# Mutations in an antibody Fv against a Lysobacter protein

The target was the ATP-binding sugar transporter from pro-phage family protein of Lysobacter.

Target sequence: MTSPFENMDDVLFETLGVVARIERDGGHTVRSLIMVRDGVERLGEFQQVIGRARHVVARNSEWVFRRGDEVTLDGRTQSVETLVRDDGLINEAILHG

Starting Fv, numbered sequentially along each chain: VH: QVQLQESGAELMKPGASVKLSCKTSGYSLKHAIIEWLKQRPGHGLEWVGEILLQYGDPKYNEKFKGRATFTADTSSNMAYMQLSSLTTEDSAIYYCARVDFSFNKLQYYWGQGTSVTVSS VL: DIVMTQSPSSLSVSAGEKVTLSCKSSQSLLFDDGEYNYLAWYQQKPGQAPKLLIYGASIRGSGVPDRFTGSGSGTDFTLTISSVQAEDLAVYYCQNEDQGSQTFGAGTKLELK

Backbone model:
Amino acid sequence: MTSPFENMDDVLFETLGVVARIERDGGHTVRSLIMVRDGVERLGEFQQVIGRARHVVARNSEWVFRRGDEVTLDGRTQSVETLVRDDGLINEAILHG
Amino acid sequence: QVQLQESGAELMKPGASVKLSCKTSGYSLKHAIIEWLKQRPGHGLEWVGEILLQYGDPKYNEKFKGRATFTADTSSNMAYMQLSSLTTEDSAIYYCARVDFSFNKLQYYWGQGTSVTVSS
Amino acid sequence: DIVMTQSPSSLSVSAGEKVTLSCKSSQSLLFDDGEYNYLAWYQQKPGQAPKLLIYGASIRGSGVPDRFTGSGSGTDFTLTISSVQAEDLAVYYCQNEDQGSQTFGAGTKLELK
Repeated sequence: MTSPFENMDDVLFETLGVVARIERDGGHTVRSLIMVRDGVERLGEFQQVIGRARHVVARNSEWVFRRGDEVTLDGRTQSVETLVRDDGLINEAILHG
Repeated sequence: QVQLQESGAELMKPGASVKLSCKTSGYSLKHAIIEWLKQRPGHGLEWVGEILLQYGDPKYNEKFKGRATFTADTSSNMAYMQLSSLTTEDSAIYYCARVDFSFNKLQYYWGQGTSVTVSS
Repeated sequence: DIVMTQSPSSLSVSAGEKVTLSCKSSQSLLFDDGEYNYLAWYQQKPGQAPKLLIYGASIRGSGVPDRFTGSGSGTDFTLTISSVQAEDLAVYYCQNEDQGSQTFGAGTKLELK
């Protein structure tokens, strides 16, 4: 077992994460431990808030989101609109639907 | 250490409903999944479905949809399966299993099974 | 639904023999970048609940003896017991771990001569 200090992302996901069901290409459904960020502001070209979206965050070792992934949380299915961050360890995507 | 305790044996009549319980012990349940399996003598194992405990989000095998209902009470560490419109084909041992996610590993913990007998 | 086909249905062997059990799926269980197979093996001894032996096609569960080896990929999988022990008397099930269509094979019953 690795040290918590060497795996701080793992500790965060174990503490803050939720299990979601993810389906790609209408095929297999997997379960993945992800983090959810609700109400993330979407900004227009003049820095005004034009809406709010849910973001989902996964460890690259478990799942790398792709446009069109169907993410089911709490009985609600939403699609990945776009990937907004991927640093090789953690990736974050915007959900729509 | 995670342990599961299932409810006791049930004797039922056709057309009735039964509610089975599965109590988990140990630490946090927020990432846990409770799976329900059916085993009839001579018929192997059959997946009934599962519930994600964080949100109480169930998923059912199509063969049981409309008759099986999964619920959970995370404050008491309990999961439940209700099976309605019982027939003799529902006579089986029903297992609950807890599945924990931890660092890219799946950990499975099994209950001892609950016998359900449906007869006229 | 993904159909899981196990063979043989039963097998009678002497202690110390090597056995190989087959599991075939009707669709590929290789998903998510083509590296992980969503295939598990379970052992069920008489009168007991099932016990996880192998997941991800080849990864031994905690406390599982080295004599149990899982292999295969895609649609064809095997469980090998390198030297059968008396305590290995059980039914062995393979399982598709796909959440959209989780299914079990019919099982292979291992008996000792």

All structures and outcomes reported here were predicted by computation, and none was measured experimentally.

## The heavy-chain loops and CDR-L3

Heavy-chain K30R made no appreciable difference to predicted binding. In the starting design, this CDR-H1 lysine hydrogen-bonded to the backbone of target T15. The arginine bonded to the backbone of target L16 instead and rested against that residue, while contacts from heavy-chain H31 to target G17 and from light-chain F31 to target H28 were lost. Either long, basic side chain apparently could reach this stretch of backbone. The starting design remained the running best.

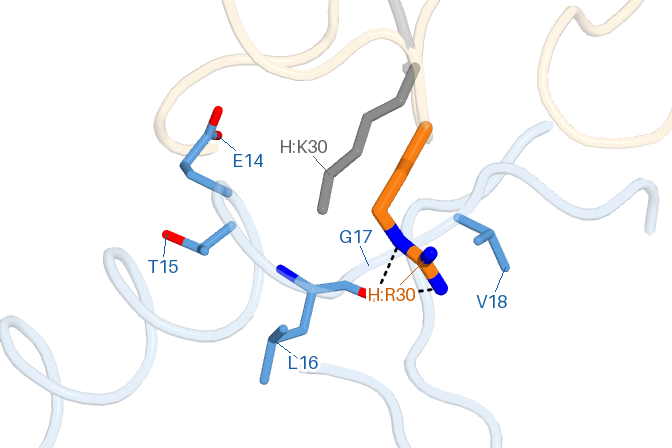
Heavy-chain K30R beside target T15, L16 and G17, with the old side chain in gray, the new one in orange and target residues in blue. Only one of the repeated predictions is pictured each time, with dashes for its possible hydrogen bonds; some don't hold up in repeat predictions, and the text doesn't count them.

Heavy-chain S102D amounted to a neutral change in the predictions and was not kept. Serine and aspartate at this CDR-H3 position both only grazed target E14, which may explain why an added negative charge was tolerated near a glutamate. Elsewhere, heavy-chain F101 gained contact with target L33, while heavy-chain Y55 and F103 lost contact with target V18 and D10, respectively.

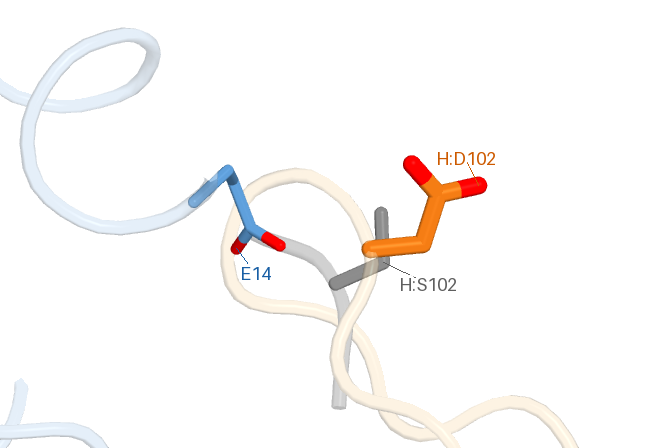
Heavy-chain S102D near target E14.

The variant heavy-chain Y55N + light-chain Q99E was about level with the running best in predicted affinity. The asparagine replaced the tyrosine's packing against target V18 and D74 with a hydrogen bond to D74. The glutamate formed salt bridges with target R21 and R31 but lacked the glutamine's main-chain hydrogen bond to target T29. New polar contacts, including one from heavy-chain Q54 to the backbone of target V19, seem only to have offset the losses. Neither mutation was carried forward.

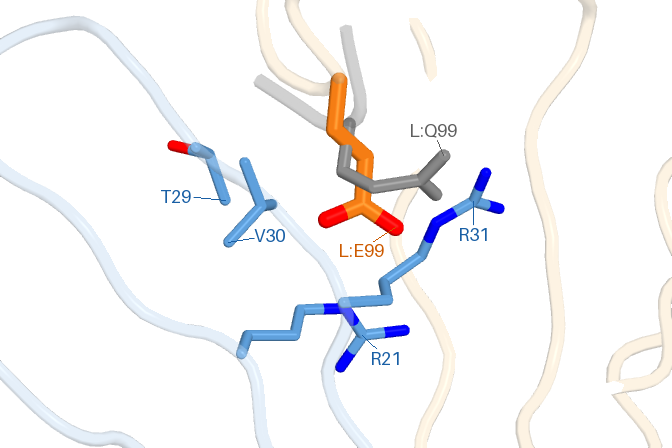
Light-chain Q99E among target R21, T29, V30 and R31.

## CDR-L1 and the hydrophobic residues of the heavy chain

Light-chain L30F made predicted binding stronger, and this variant became the running best. Neither leucine nor phenylalanine had a stable contact with the target, so direct contacts did not explain the gain. Nearby, light-chain D33 acquired a hydrogen bond to target H28 and took over from light-chain F31 against target W63, while heavy-chain H31 and Q54 lost packing against target G17 and V18. The larger ring may have acted indirectly, by adjusting how CDR-L1 presented its other side chains.

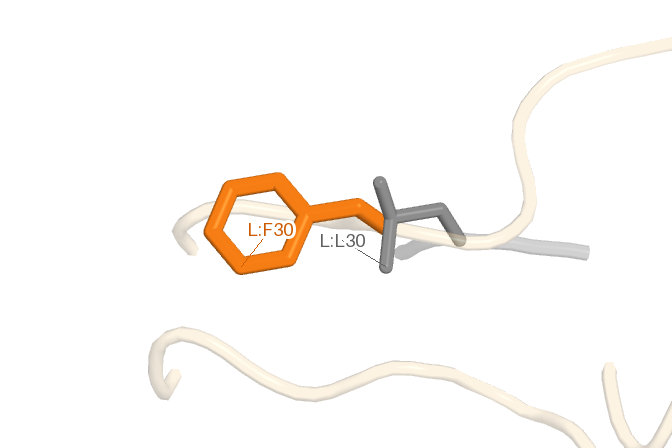
Light-chain L30F, with no target residue close enough to be drawn.

Heavy-chain L52Q was a predicted setback and was discarded. The CDR-H2 leucine had lain against target V19 and R21, whereas glutamine scarcely reached V19. Heavy-chain H31 also lost its hydrogen bond to the backbone of target G17. A valine and the aliphatic stem of an arginine offer a largely nonpolar surface, which probably suited a branched hydrocarbon better than a polar amide.

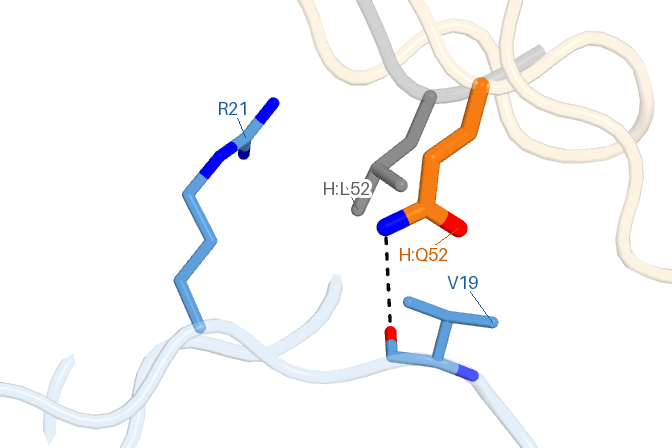
Heavy-chain L52Q next to target V19 and R21.

The heavy-chain F103M variant roughly matched the running best in computed affinity and was not adopted. Methionine preserved the phenylalanine's contact with target D10 but lost both the packing and the backbone hydrogen bond to target E14. The lack of a clear penalty suggested that an aromatic ring was not essential against this target helix.

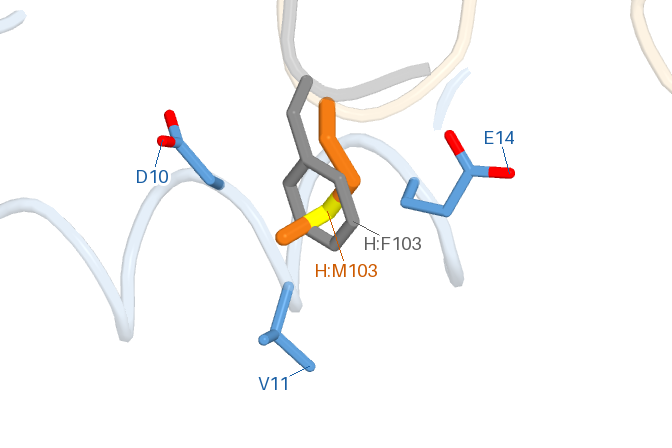
Heavy-chain F103M alongside target D10, V11 and E14.

Heavy-chain F101Y + light-chain D98N made modelled binding weaker, and both were dropped. The phenylalanine had leaned on target R31, while the tyrosine met target V19 instead. In CDR-L3, the asparagine kept a hydrogen bond to target H28 but lost the aspartate's close packing there and its bond to the backbone of target T29. Both mutations were chemically modest, yet each disturbed a contact with the same target strand, and either could have caused the loss.

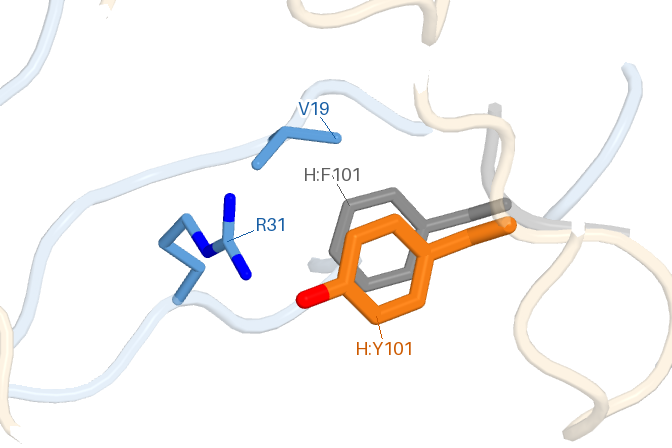
Heavy-chain F101Y with target V19 and R31.

For heavy-chain Y55K + light-chain G100H, the predicted result was a setback, and the pair was not retained. The tyrosine had sat against target D74, but the lysine only brushed target V18 and D74 and formed no salt bridge despite its complementary charge. The histidine added contact with target G27, which the glycine had hardly reached. Loss of the aromatic surface or of glycine's backbone freedom could have been responsible, but the two were not tested separately.

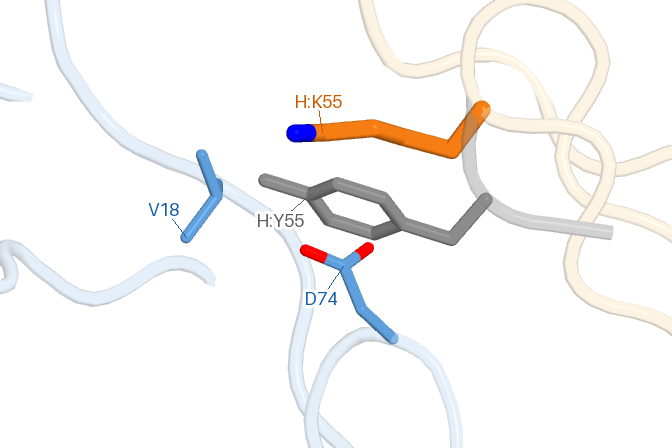
Heavy-chain Y55K near target V18 and D74.

## The surface around target H28 and W63

The variant heavy-chain N104K + light-chain F31S showed a loss of predicted affinity and was set aside. The asparagine had contacted target E62 and the phenylalanine target H28, and their replacements barely reached these residues. Light-chain D32 also lost a salt bridge to target R66, and light-chain D33 lost its hold on target H28 and W63. Much of CDR-L1 thus disengaged, although the heavy-chain mutation may have shared the blame.

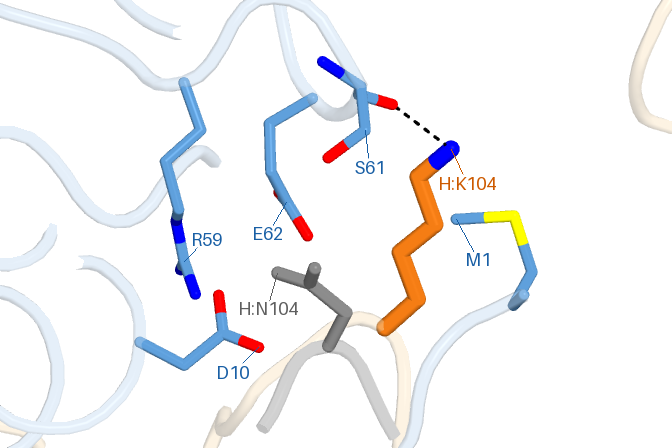
Heavy-chain N104K with target D10, R59, S61 and E62.

Light-chain F31R on its own weakened predicted binding, leaving the running best unchanged. The arginine lay against target W63 and gave up the phenylalanine's contact with target H28. Light-chain D33 again lost its contacts with both residues, and regained heavy-chain packing against target G17 and V18 did not compensate. Taken with the serine variant, this suggested that the ring both covered the target histidine and helped position the nearby aspartate.

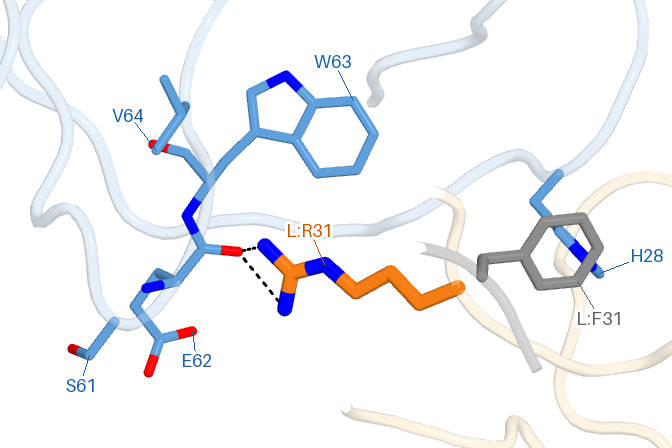
Light-chain F31R among target H28, E62, W63 and V64.

Heavy-chain I33F + light-chain D98V was, in sum, a computed step backward and was not pursued. Phenylalanine touched target R31 as isoleucine had. Valine, whose side chain cannot hydrogen-bond, kept none of the aspartate's contacts with target H28 and T29. Light-chain Y38 gained a hydrogen bond to target H28, but light-chain Q99 lost its main-chain bond to target T29 and light-chain D32 its salt bridge to target R66. The contacts pointed toward the valine, without excluding a cost from the bulkier heavy-chain residue.

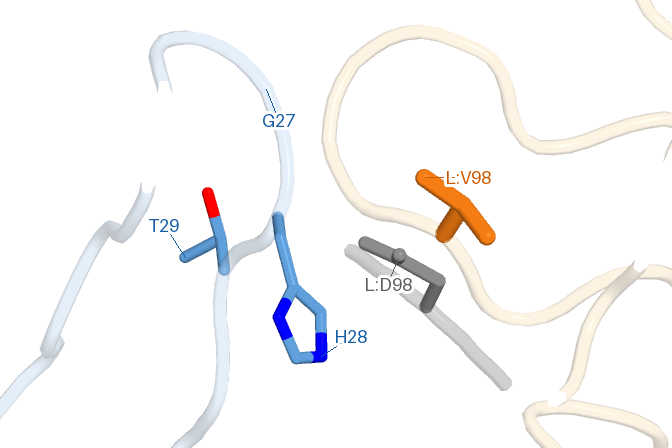
Light-chain D98V beside target G27, H28 and T29.

## CDR-H2 and CDR-H3

The variant heavy-chain Y55F+F103P gave a gain in predicted affinity and became the running best, with light-chain L30F retained. Without its hydroxyl, the ring at heavy-chain position 55 contacted target V18 and L73 as well as D74. The proline kept packing against target D10 and E14 and extended it to target L33 and R59, although the backbone hydrogen bond to E14 disappeared. Heavy-chain F101 also reached target L33 and E62, and the backbone of heavy-chain P58 bonded to target R21, while heavy-chain H31 and light-chain D32 lost contacts. A more hydrophobic ring and a stiffer CDR-H3 were both plausible causes, but neither mutation was tested alone.

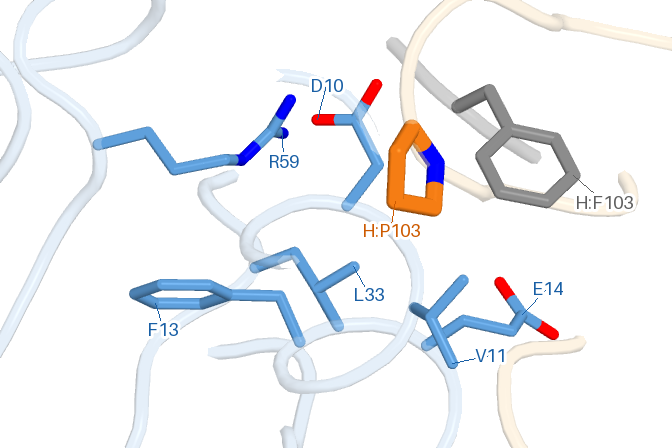
Heavy-chain F103P with target D10, E14, L33 and R59.

Heavy-chain N104L left modelled binding essentially no different and was not kept. In the running best, the asparagine now hydrogen-bonded to target D10, which the leucine only skimmed. Heavy-chain F101 also lost contact with target E62. The hydrogen bond seemed to contribute little, perhaps because water could satisfy the aspartate about as well.

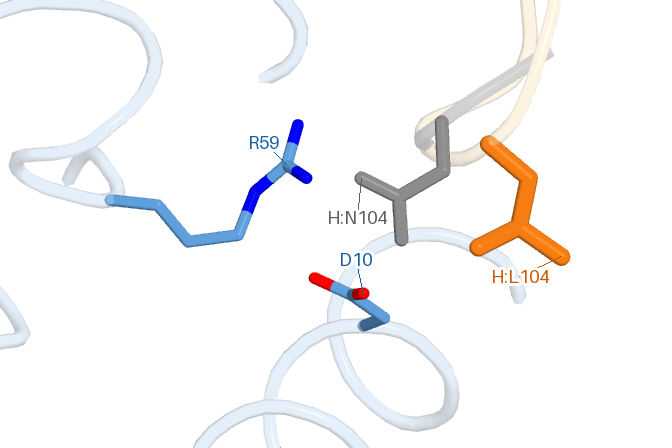
Heavy-chain N104L near target D10 and R59.

The prediction for heavy-chain F101W + light-chain D33E was a large setback, and neither mutation was retained. Phenylalanine had fitted among target V19, R31, S32, L33 and E62, whereas tryptophan met only R31 and S32. The glutamate left target H28 and W63 for a salt bridge with target R24. In CDR-H2, heavy-chain D57 gained a salt bridge to target R21 but lost its bonds to the backbone of target D74 and G75. Each mutation preserved chemical character while adding size, so one or both positions may have had little room to spare.

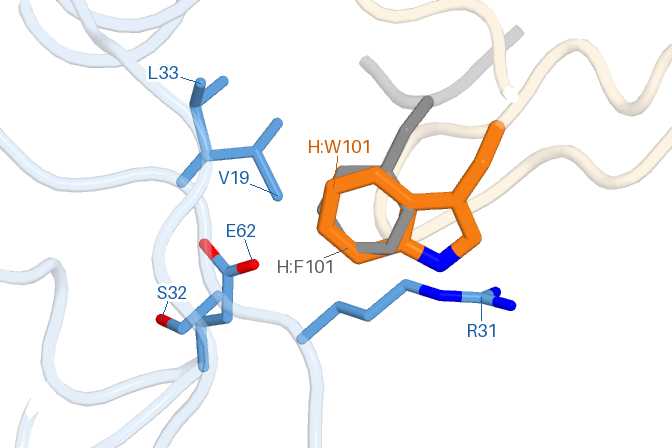
Heavy-chain F101W among target V19, R31, S32, L33 and E62.

## The target strands carrying R21 and R31

The light-chain Q99L variant gained predicted affinity and became the running best. Leucine preserved the glutamine's main-chain hydrogen bond to target T29 and its packing against T29 and R31, and added contacts with target R21 and V30. Heavy-chain E50 and L52 also settled against target R21 and A20, respectively. Heavy-chain glutamates already paired with both arginines, so nonpolar cover may have been more useful here than further charge. That reading fitted the neutral outcome of the earlier variant containing light-chain Q99E.

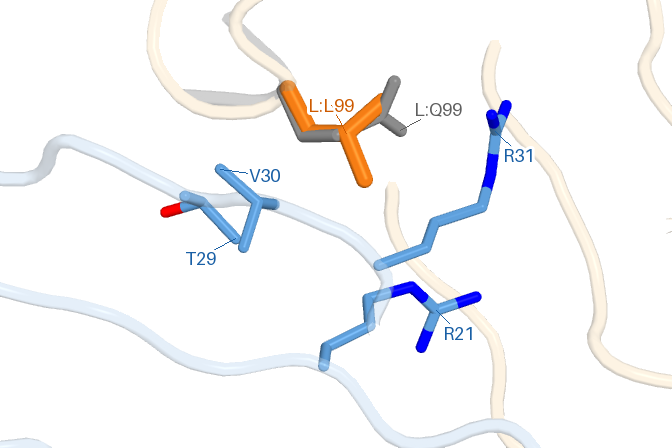
Light-chain Q99L with target R21, T29, V30 and R31.

Heavy-chain I33V + light-chain F31E made predicted binding far weaker and was rejected. The shorter valine all but lost the isoleucine's contact with target R31, and heavy-chain H31 came away from target G17 and V19. The glutamate abandoned target H28 for a salt bridge with target R24, while light-chain D33 formed another with target R66. These ion pairs apparently did not repay the lost packing, though the cost could not be divided between the mutations.

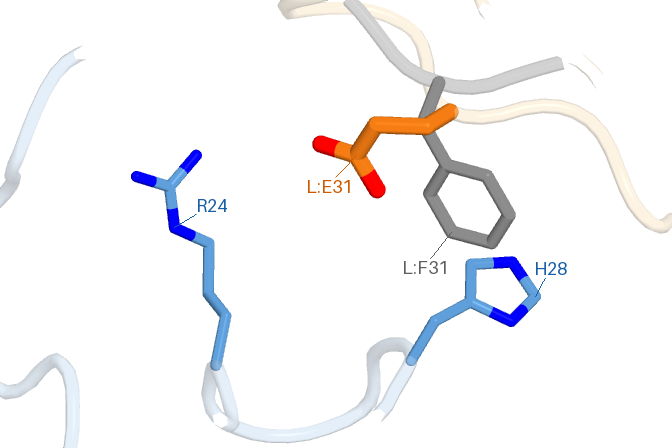
Light-chain F31E near target R24 and H28.

## The complete interface

The best design overall combined heavy-chain Y55F+F103P with light-chain L30F+Q99L. It was predicted to bind far better than the starting Fv, and its interface was modelled with confidence.

Final Fv: VH: QVQLQESGAELMKPGASVKLSCKTSGYSLKHAIIEWLKQRPGHGLEWVGEILLQFGDPKYNEKFKGRATFTADTSSNMAYMQLSSLTTEDSAIYYCARVDFSPNKLQYYWGQGTSVTVSS VL: DIVMTQSPSSLSVSAGEKVTLSCKSSQSLFFDDGEYNYLAWYQQKPGQAPKLLIYGASIRGSGVPDRFTGSGSGTDFTLTISSVQAEDLAVYYCQNEDLGSQTFGAGTKLELK

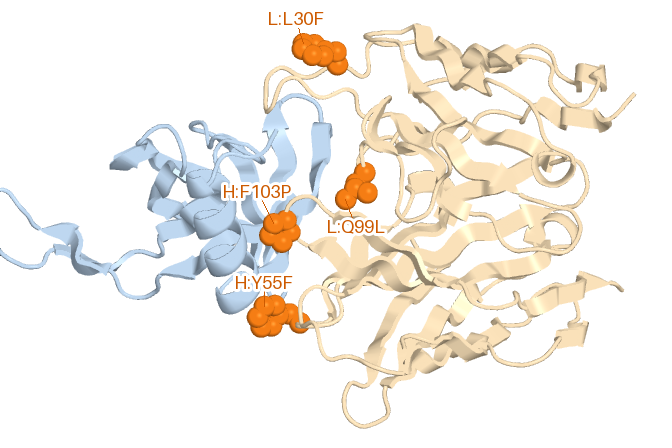
The whole final complex, with the target in pale blue, the binder in pale orange and side chains that differ from the start as orange spheres.

The predictions favored close nonpolar packing around target R21 and R31, whose charges were met by heavy-chain E35 and E50, two residues that were never varied. Single mutations supported leucine over glutamine at both heavy-chain position 52 and light-chain position 99. Paired mutations gave less direct support for heavy-chain I33 and F101 against target R31, heavy-chain F55 against target V18 and L73, and heavy-chain P103 against the helix bearing target D10 and E14.

Around target H28, the favored arrangement was a phenylalanine at light-chain position 31 and, on paired evidence, short hydrogen-bonding aspartates at light-chain positions 33 and 98. Phenylalanine at light-chain position 30 helped without steadily touching the target. Heavy-chain positions 30, 102 and 104 each tolerated a single mutation without benefit.

The predictions argued against replacing heavy-chain L52 or light-chain F31 with polar residues and, less certainly, against enlarging heavy-chain F101 or light-chain D33. No variant that added a salt bridge improved predicted affinity, so trading well-fitted packing for extra charge was the main thing to avoid.